How does a nanobody grip a patch of β-strands and loops where greasy side chains lie among small polar residues and exposed backbone? Burying hydrocarbon is favorable, but any polar group stripped of water needs a new partner. Our target is 5-hydroxyisourate hydrolase.

Target sequence: MSTLSTHILDISTGRPAQGVKIALEREGALVARGVTDDNGRIGELGAGTLAPGRYRLCAEIGEWFAASGRETLYLSAQIDFVIREAAGEHYHLPFLISPGGWSTYRGS

Starting nanobody: QLQLVESGGGLVQAGGSLRLSCTASGSAVVMGWFRQGPGKEREFVAVIDLLGGITYYVDSVKGRFTISRDNAKNTLYLQMNSLKSEDTAVYYCAAWTIGPEIYTYWGKGTRVTVSS

Here is the predicted structure of the unmutated complex.
């Protein structure tokens, strides 16, 4: 019963990154897809219930930058994480992106 | 909530150098510099992550400007060398924090004028 959200900010413009394709995999199998909204967000990925396991959250940032004519070496940004046996947790895993690099950080 | 105060701007001749500073009232995950020239929109200049391992610059300043940060002092720097008249702008410090939301903070700016 765990849930996941993400938020993507383009730090080279200071603006939300609208329209980034996101995929979530569990144990190598696709479990959800989404596209970031006008605020750069996907509020809940995976229909509100994610089983324990090993996950990969993938953002297709390369094609997103290419759509605005910005070159980058990066095809995608990926976060590998684990959902534990304990139920009822929410995971917020944001991306801070630029053509030259990206980061994630789990804040308070 | 995070306060950013820029300093170091001024008048300099083309080819000269300046060092800008920005002191933050607390920690930020990413910090950067933007600038707004006369009659222009604000444009990105440079960004640096928390650990300083990732930097990114707009093409027009590569090789001339260097971004750095001192996390012990919560201070961001921009070393500007080989200045050109097109570098004339108000320079703004920016910072991002991550929590339930991503928050962006801006300083009031420091003016840089490059004369020929």
């Amino acid at each position: 019963m765990s849930t996941l959200s993400t938020h993507i900010l383009d730090i080279s413009t200071g603006r939300p990154a609208q329209g980034v394709k996101i995929a979530l995999e569990r144990e190598g199998a696709l479990v959800a897809r989404g596209v970031t909204d006008d605020n750069g967000r996907i509020g809940e990925l995976g229909a509100g219930t994610l089983a324990p396991g090993r996950y990969r959250l993938c953002a297709e940032i390369g094609e997103w930058f290419a759509a605005s004519g910005r070159e980058t070496l990066y095809l995608s940004a990926q976060i590998d994480f684990v959902i534990r046996e304990a139920a009822g947790e929410h995971y917020h895993l944001p991306f801070l992106i630029s053509p030259g690099g990206w980061s994630t950080y789990r804040g308070s | 909530q995070l306060q950013l105060v820029e300093s170091g701007g001024g008048l300099v001749q083309a080819g000269g150098s300046l060092r800008l500073s920005c002191t933050a009232s607390g920690s930020a995950v990413v910090m950067g510099w933007f600038r707004q020239g006369p009659g222009k929109e604000r444009e990105f200049v440079a960004v640096i992550d928390l650990l300083g391992g990732i930097t990114y610059y707009v093409d027009s300043v590569k090789g001339r400007f260097t971004i750095s940060r001192d996390n012990a002092k919560n201070t961001l720097y921009l070393q500007m060398n080989s200045l050109k008249s097109e570098d004339t702008a108000v320079y703004y410090c920016a910072a991002w924090t991550i929590g339930p939301e991503i928050y962006t903070y801006w300083g009031k700016g420091t003016r840089v004028t490059v004369s020929s």

Every structure and binding verdict here comes from prediction, not measurement. Numbering is sequential along each chain, not by an antibody scheme. Each trial mutates the best design so far, the incumbent, and mutations carry forward only if they beat it.

Binder Ile54 rests on target Gly101, and binder Ile98 on target Pro94, Leu96 and Tyr105. Is binding preserved, improved or reduced after Ile54→Pro and Ile98→Ser? Predicted binding is reduced. No reliable pose emerges; serine may sacrifice hydrophobic contact, or proline may distort the backbone.

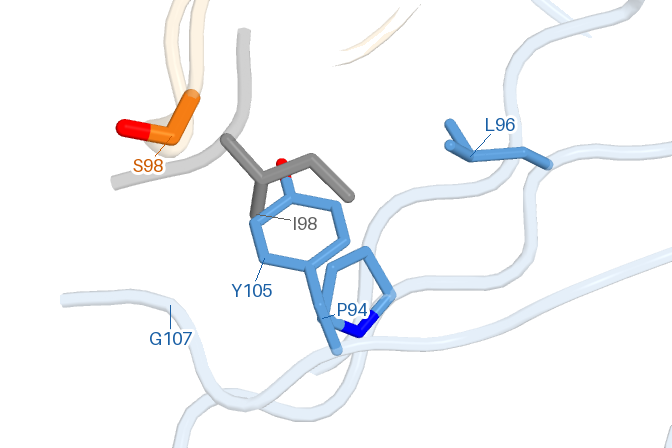
Ile98→Ser near target Pro94, Leu96 and Tyr105, with the old side chain gray, the new orange and target residues blue. Here and below, any dashes link polar atoms that lie close in one sampled model; some don't hold up in repeat predictions, and the text doesn't count them.

Binder Val47 contacts target Ile11, while binder Pro100 grazes target His92. How does Val47→Tyr with Pro100→Leu fare? Worse, by prediction. Its placement is uncertain, perhaps because tyrosine overfills valine's space or the loop loses proline's stiffness.

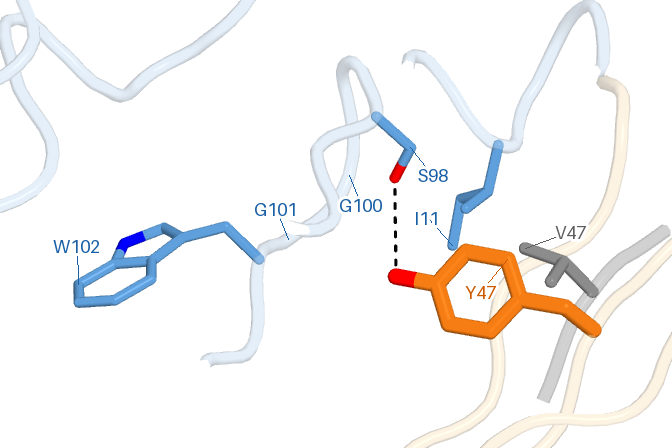
Val47→Tyr near target Ile11 and Ser98.

How does binding look with Ile54→Arg and Thr104→Arg, replacing residues that cover target Gly101 and brush target Leu9, respectively? Poor: predicted binding deteriorates. Arg54 lies against target Gly101 and Trp102, and Arg104 skims target Gly14. Contacts elsewhere are both gained and lost. Neither arginine finds a salt bridge, so the added charge may go unrewarded.

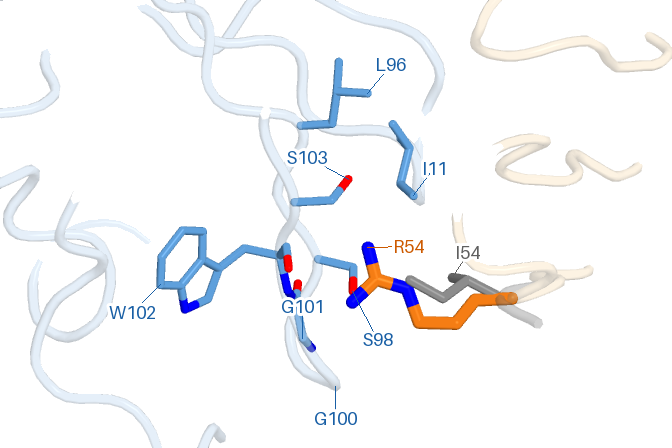
Ile54→Arg near target Gly101 and Trp102, with the binders superimposed.

Binder Tyr56 covers target Ser12, Pro99 and Gly100; binder Ile102 meets target His7, Leu9, Pro94 and Leu96. Do Tyr56→Ile and Ile102→Met preserve, improve or reduce binding? They are predicted to reduce it. No dependable pose remains, suggesting that hydrophobicity cannot replace shape at one or both positions.

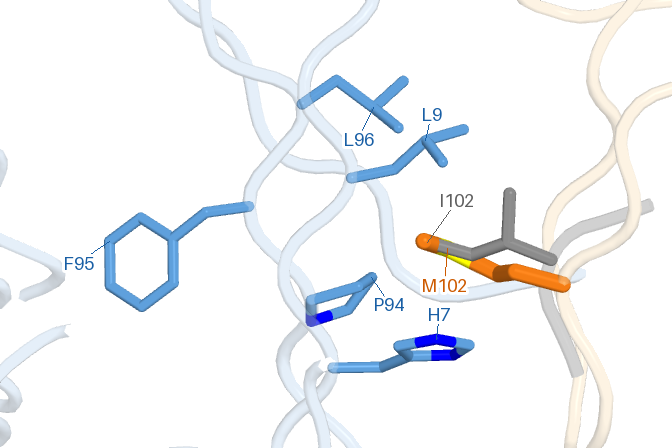
Ile102→Met near target His7, Leu9 and Leu96.

Binder Gly52 has no lasting target contact, unlike the well-packed Ile102. How does Gly52→Leu with Ile102→Leu compare with the incumbent? It fares far worse in prediction. The complex is unresolved; the loop may resist a bulky residue at 52, or leucine's branching may fit badly at 102.

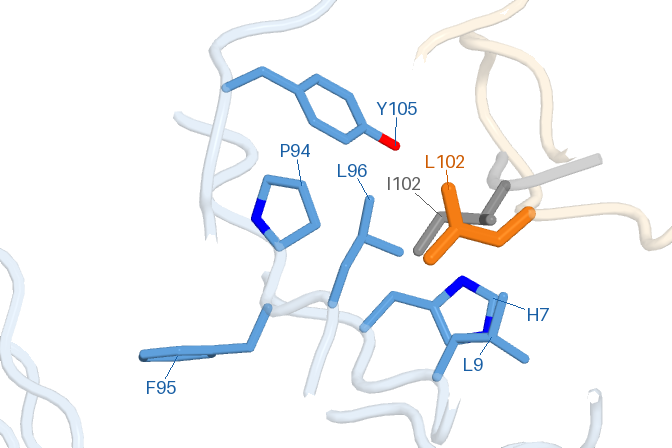
Ile102→Leu near target His7, Leu9 and Pro94.

Binder Leu50 leans on target Tyr105, and binder Pro100 just reaches target His92. How do Leu50→Ala and Pro100→Ile look? Unremarkable: predicted binding is about unchanged, and the incumbent stays. Ala50 still meets Tyr105 and adds a backbone hydrogen bond to it, while Ile100 remains peripheral. Neither original side chain seems essential.

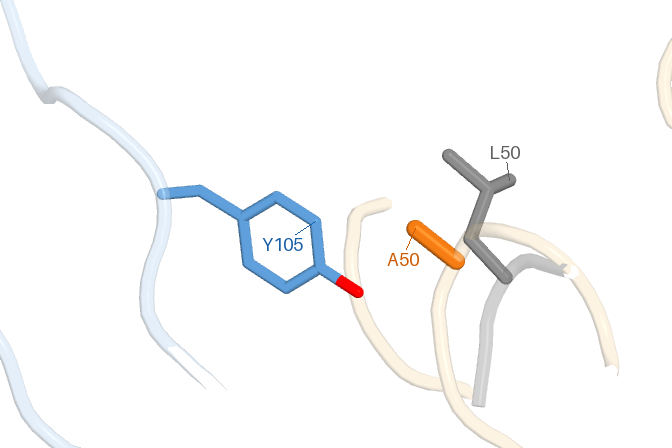
Leu50→Ala beside target Tyr105.

Binder Trp96 covers target Leu9 and Ile11, sharing Leu9 with binder Ile102. Does binding hold, rise or fall after Trp96→Phe and Ile102→Gln? It is predicted to fall. There is no trustworthy pose, but a smaller ring and a polar amide could each cover this greasy patch less well.

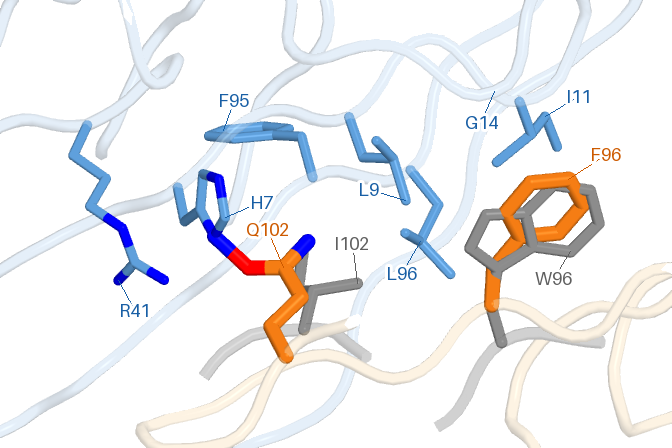
Trp96→Phe and Ile102→Gln near target His7, Leu9 and Ile11.

Recall binder Tyr56 on target Ser12 and Pro99, and binder Ile98 on target Leu96 and Tyr105. How does Tyr56→Phe with Ile98→Asn fare? The prediction is worse. No clear docking results; an amide may be unwelcome among hydrophobic neighbors, though the missing hydroxyl could matter too.

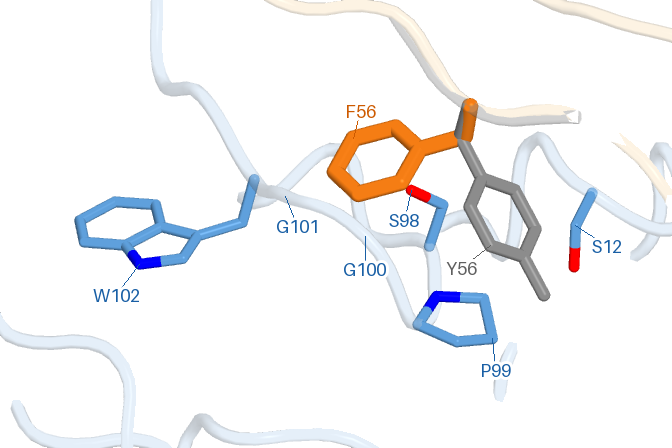
Tyr56→Phe near target Ser12 and Pro99, with the binders superimposed.

Binder Gly99 brushes target His92, Gly107 and Ser108, and binder Glu101 forms a salt bridge with target Arg41. What is the outlook for Gly99→Ile and Glu101→Met? Poor, with weaker binding expected. The pose is uncertain. Methionine cannot keep the charge pair, and isoleucine may crowd the loop.

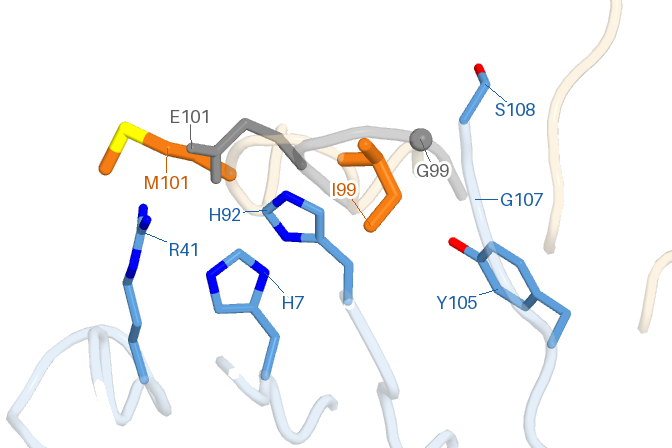
Gly99→Ile and Glu101→Met near target Arg41, His92 and Gly107.

Binder Pro100 and Thr104 only graze target His92 and Leu9, respectively. Is binding kept, strengthened or weakened by Pro100→Thr and Thr104→Trp? Greatly weakened, the prediction says. No convincing arrangement appears. Since proline was replaceable earlier, tryptophan's bulk is a plausible, unproven cause.

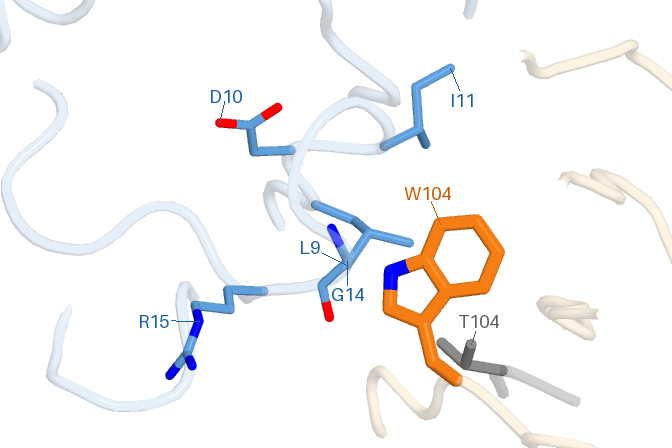
Thr104→Trp near target Leu9 and Gly14.

How does the binder fare with Trp96→Tyr, changing the ring over target Leu9 and Ile11, and Gly99→Leu, at its light contact with target His92? Worse than the incumbent, by prediction. It finds no settled position, perhaps needing the broad indole, glycine's flexibility, or both.

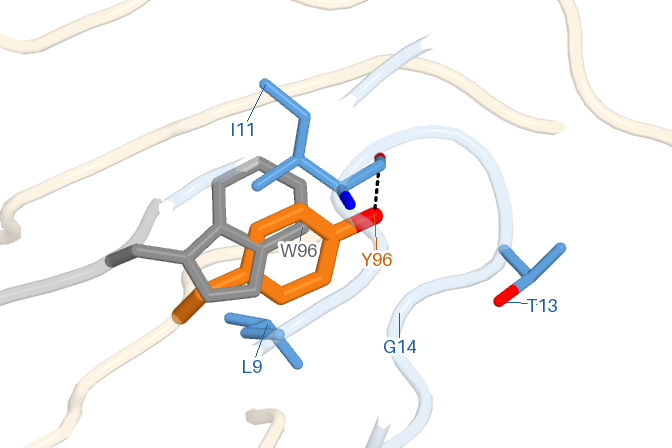
Trp96→Tyr near target Leu9, Ile11 and Gly14.

Binder Ile98 and Ile102 both press on target Pro94 and Leu96. How do Ile98→Met and Ile102→Phe look? Unfavorable: computed binding declines. Without a credible pose, we can only infer that compact, branched side chains fit better than longer or aromatic ones.

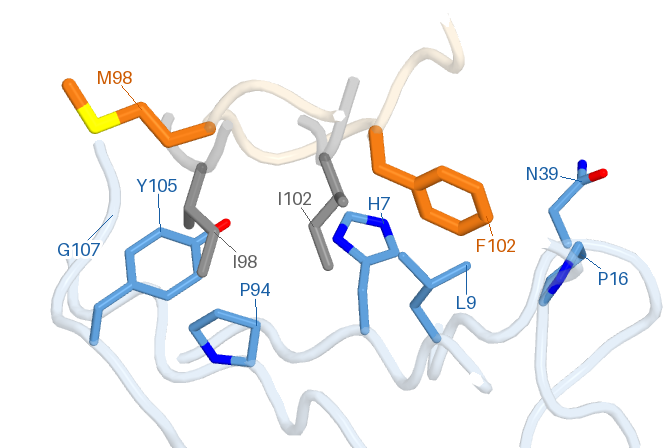
Ile98→Met and Ile102→Phe near target His7, Leu9 and Pro94.

Binder Val30 touches target Ile11 and Leu96, while binder Leu51 has no consistent partner. Is binding preserved, improved or reduced following Val30→Ala and Leu51→Ile? Predicted binding improves, and this becomes the incumbent. The pose shifts: Ala30 keeps Ile11, and Ile51 reaches target Leu96 and Tyr105. Binder Asp49 now touches Leu96 and hydrogen-bonds to target Ser103. Binder Trp96 leaves Ile11 but bonds to the backbone of target Gly14, and binder Phe34 releases target Ser12 and Thr13. The two mutations may together allow a seating that pairs polar groups better.

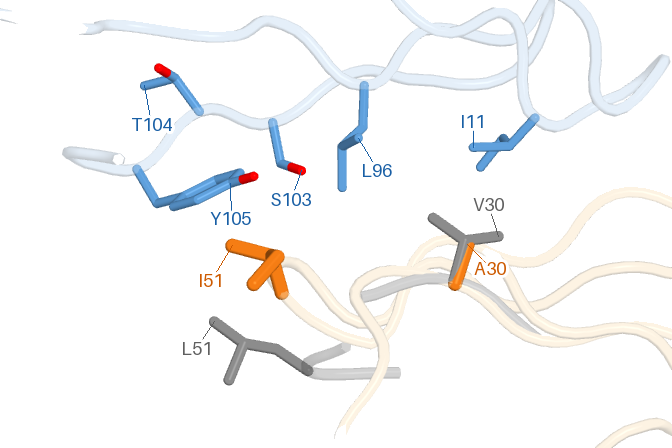
Val30→Ala and Leu51→Ile near target Ile11, Leu96 and Tyr105, with the binders superimposed.

Binder Gly52 now skims target Ser103, and binder Tyr103 makes no regular contact. How does Gly52→Asn with Tyr103→Thr fare? Better in prediction, so both carry forward. Asn52 rests on Ser103 and hydrogen-bonds to the backbone of target Trp102, although binder Ile51 loses target Leu96. Thr103 still has no steady partner. The new bond is a likely reason, but threonine could help indirectly.

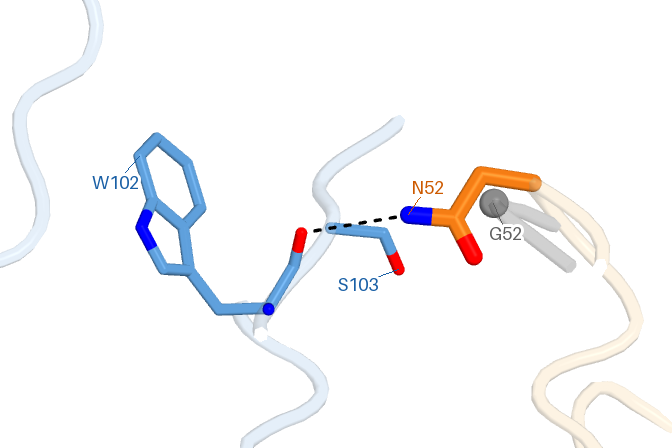
Gly52→Asn near target Trp102 and Ser103.

Binder Asn52 holds that bond, and binder Ile98 now sits on target His7 and Leu9. How do Asn52→Arg and Ile98→Gln look? Very poor: predicted binding drops sharply. Arg52 keeps target Ser103 but lacks the bond, and Gln98 contacts target Tyr105 instead of His7 and Leu9. Either loss could be costly.

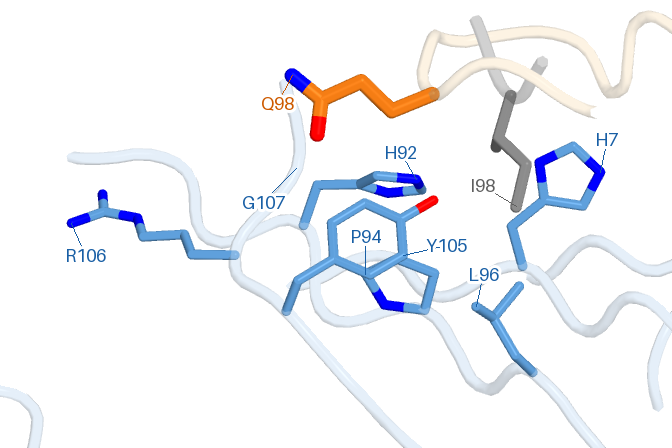
Ile98→Gln near target His7 and Tyr105.

Binder Ile54 still covers target Gly101, and binder Thr104 grazes target Gly14. Does binding hold, rise or fall with Ile54→Arg and Thr104→Leu? It is predicted to fall steeply. Leu104 settles on Gly14 and binder Glu101 regains its salt bridge, but Arg54 has no stable contact, and binder Asp49 and Asn52 lose packing. Both trials containing Arg54 lose, implicating it without isolating it.

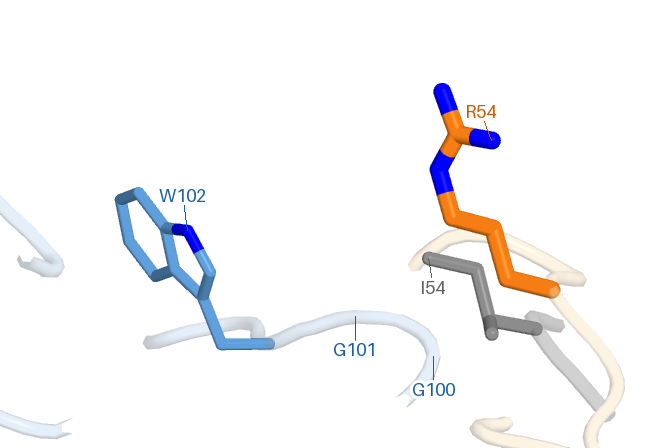
Ile54→Arg near target Gly100, Gly101 and Trp102.

Binder Val47 meets target Ile11, and binder Asn52 bonds to target Trp102. How does Val47→Tyr with Asn52→Asp fare? Far worse, as computed. No pose is reliable; tyrosine may again be too large, and aspartate cannot donate a hydrogen bond as asparagine can.

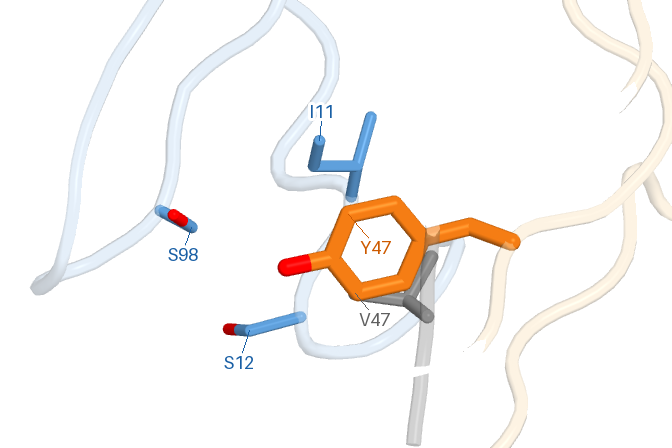
Val47→Tyr near target Ile11, Ser12 and Ser98.

Binder Tyr56 spans target Ser12, Ser98 and Pro99, while binder Ile98 covers target His7 and Leu9. What is the outlook for Tyr56→Thr and Ile98→Val? Very poor, with much weaker binding expected. The docking is uncertain, plausibly because both smaller side chains leave gaps.

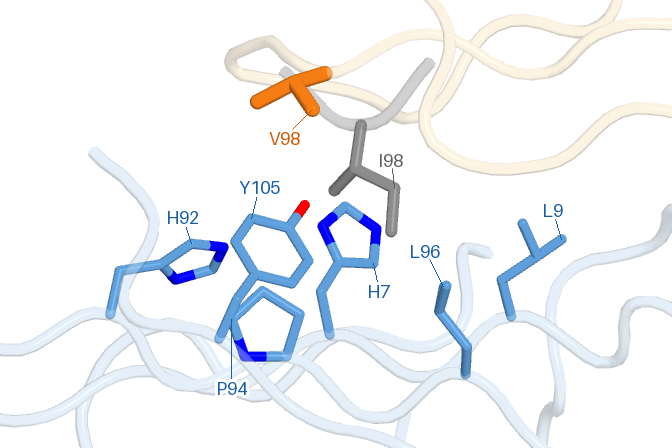
Ile98→Val near target His7 and Leu9, with the binders superimposed.

The best design therefore carries Val30→Ala, Leu51→Ile, Gly52→Asn and Tyr103→Thr. It is predicted to bind far better than the start, with moderate confidence in its interface.

Final sequence: QLQLVESGGGLVQAGGSLRLSCTASGSAVAMGWFRQGPGKEREFVAVIDLINGITYYVDSVKGRFTISRDNAKNTLYLQMNSLKSEDTAVYYCAAWTIGPEITTYWGKGTRVTVSS

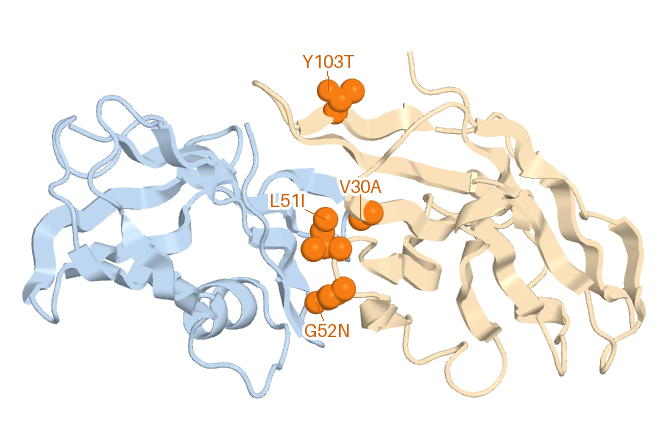
The final complex, with the target pale blue, the binder pale orange and the mutated side chains as orange spheres.

So what does this target want? Mutations always came in pairs, so single-position preferences are inferences. The predictions favor closely fitted hydrophobic groups: binder Ile98 and Ile102 on target His7 and Leu9, binder Trp96 on target Leu9 and Gly14, and binder Tyr56 across target Ser12 and Pro99. They favor compact binder residues at 30 and 47 against target Ile11, and isoleucines at binder 51 and 54 against target Tyr105 and Gly101. Short polar side chains suit places with a partner, as binder Asp49 finds in target Ser103 and binder Asn52 in the backbone of target Trp102.

On the binder, the predictions discourage reshaping the isoleucines at 98 and 102 or making them polar, trimming the aromatics at 56 and 96, adding bulk at 47, 99 or 104, and placing charge at 52 or 54.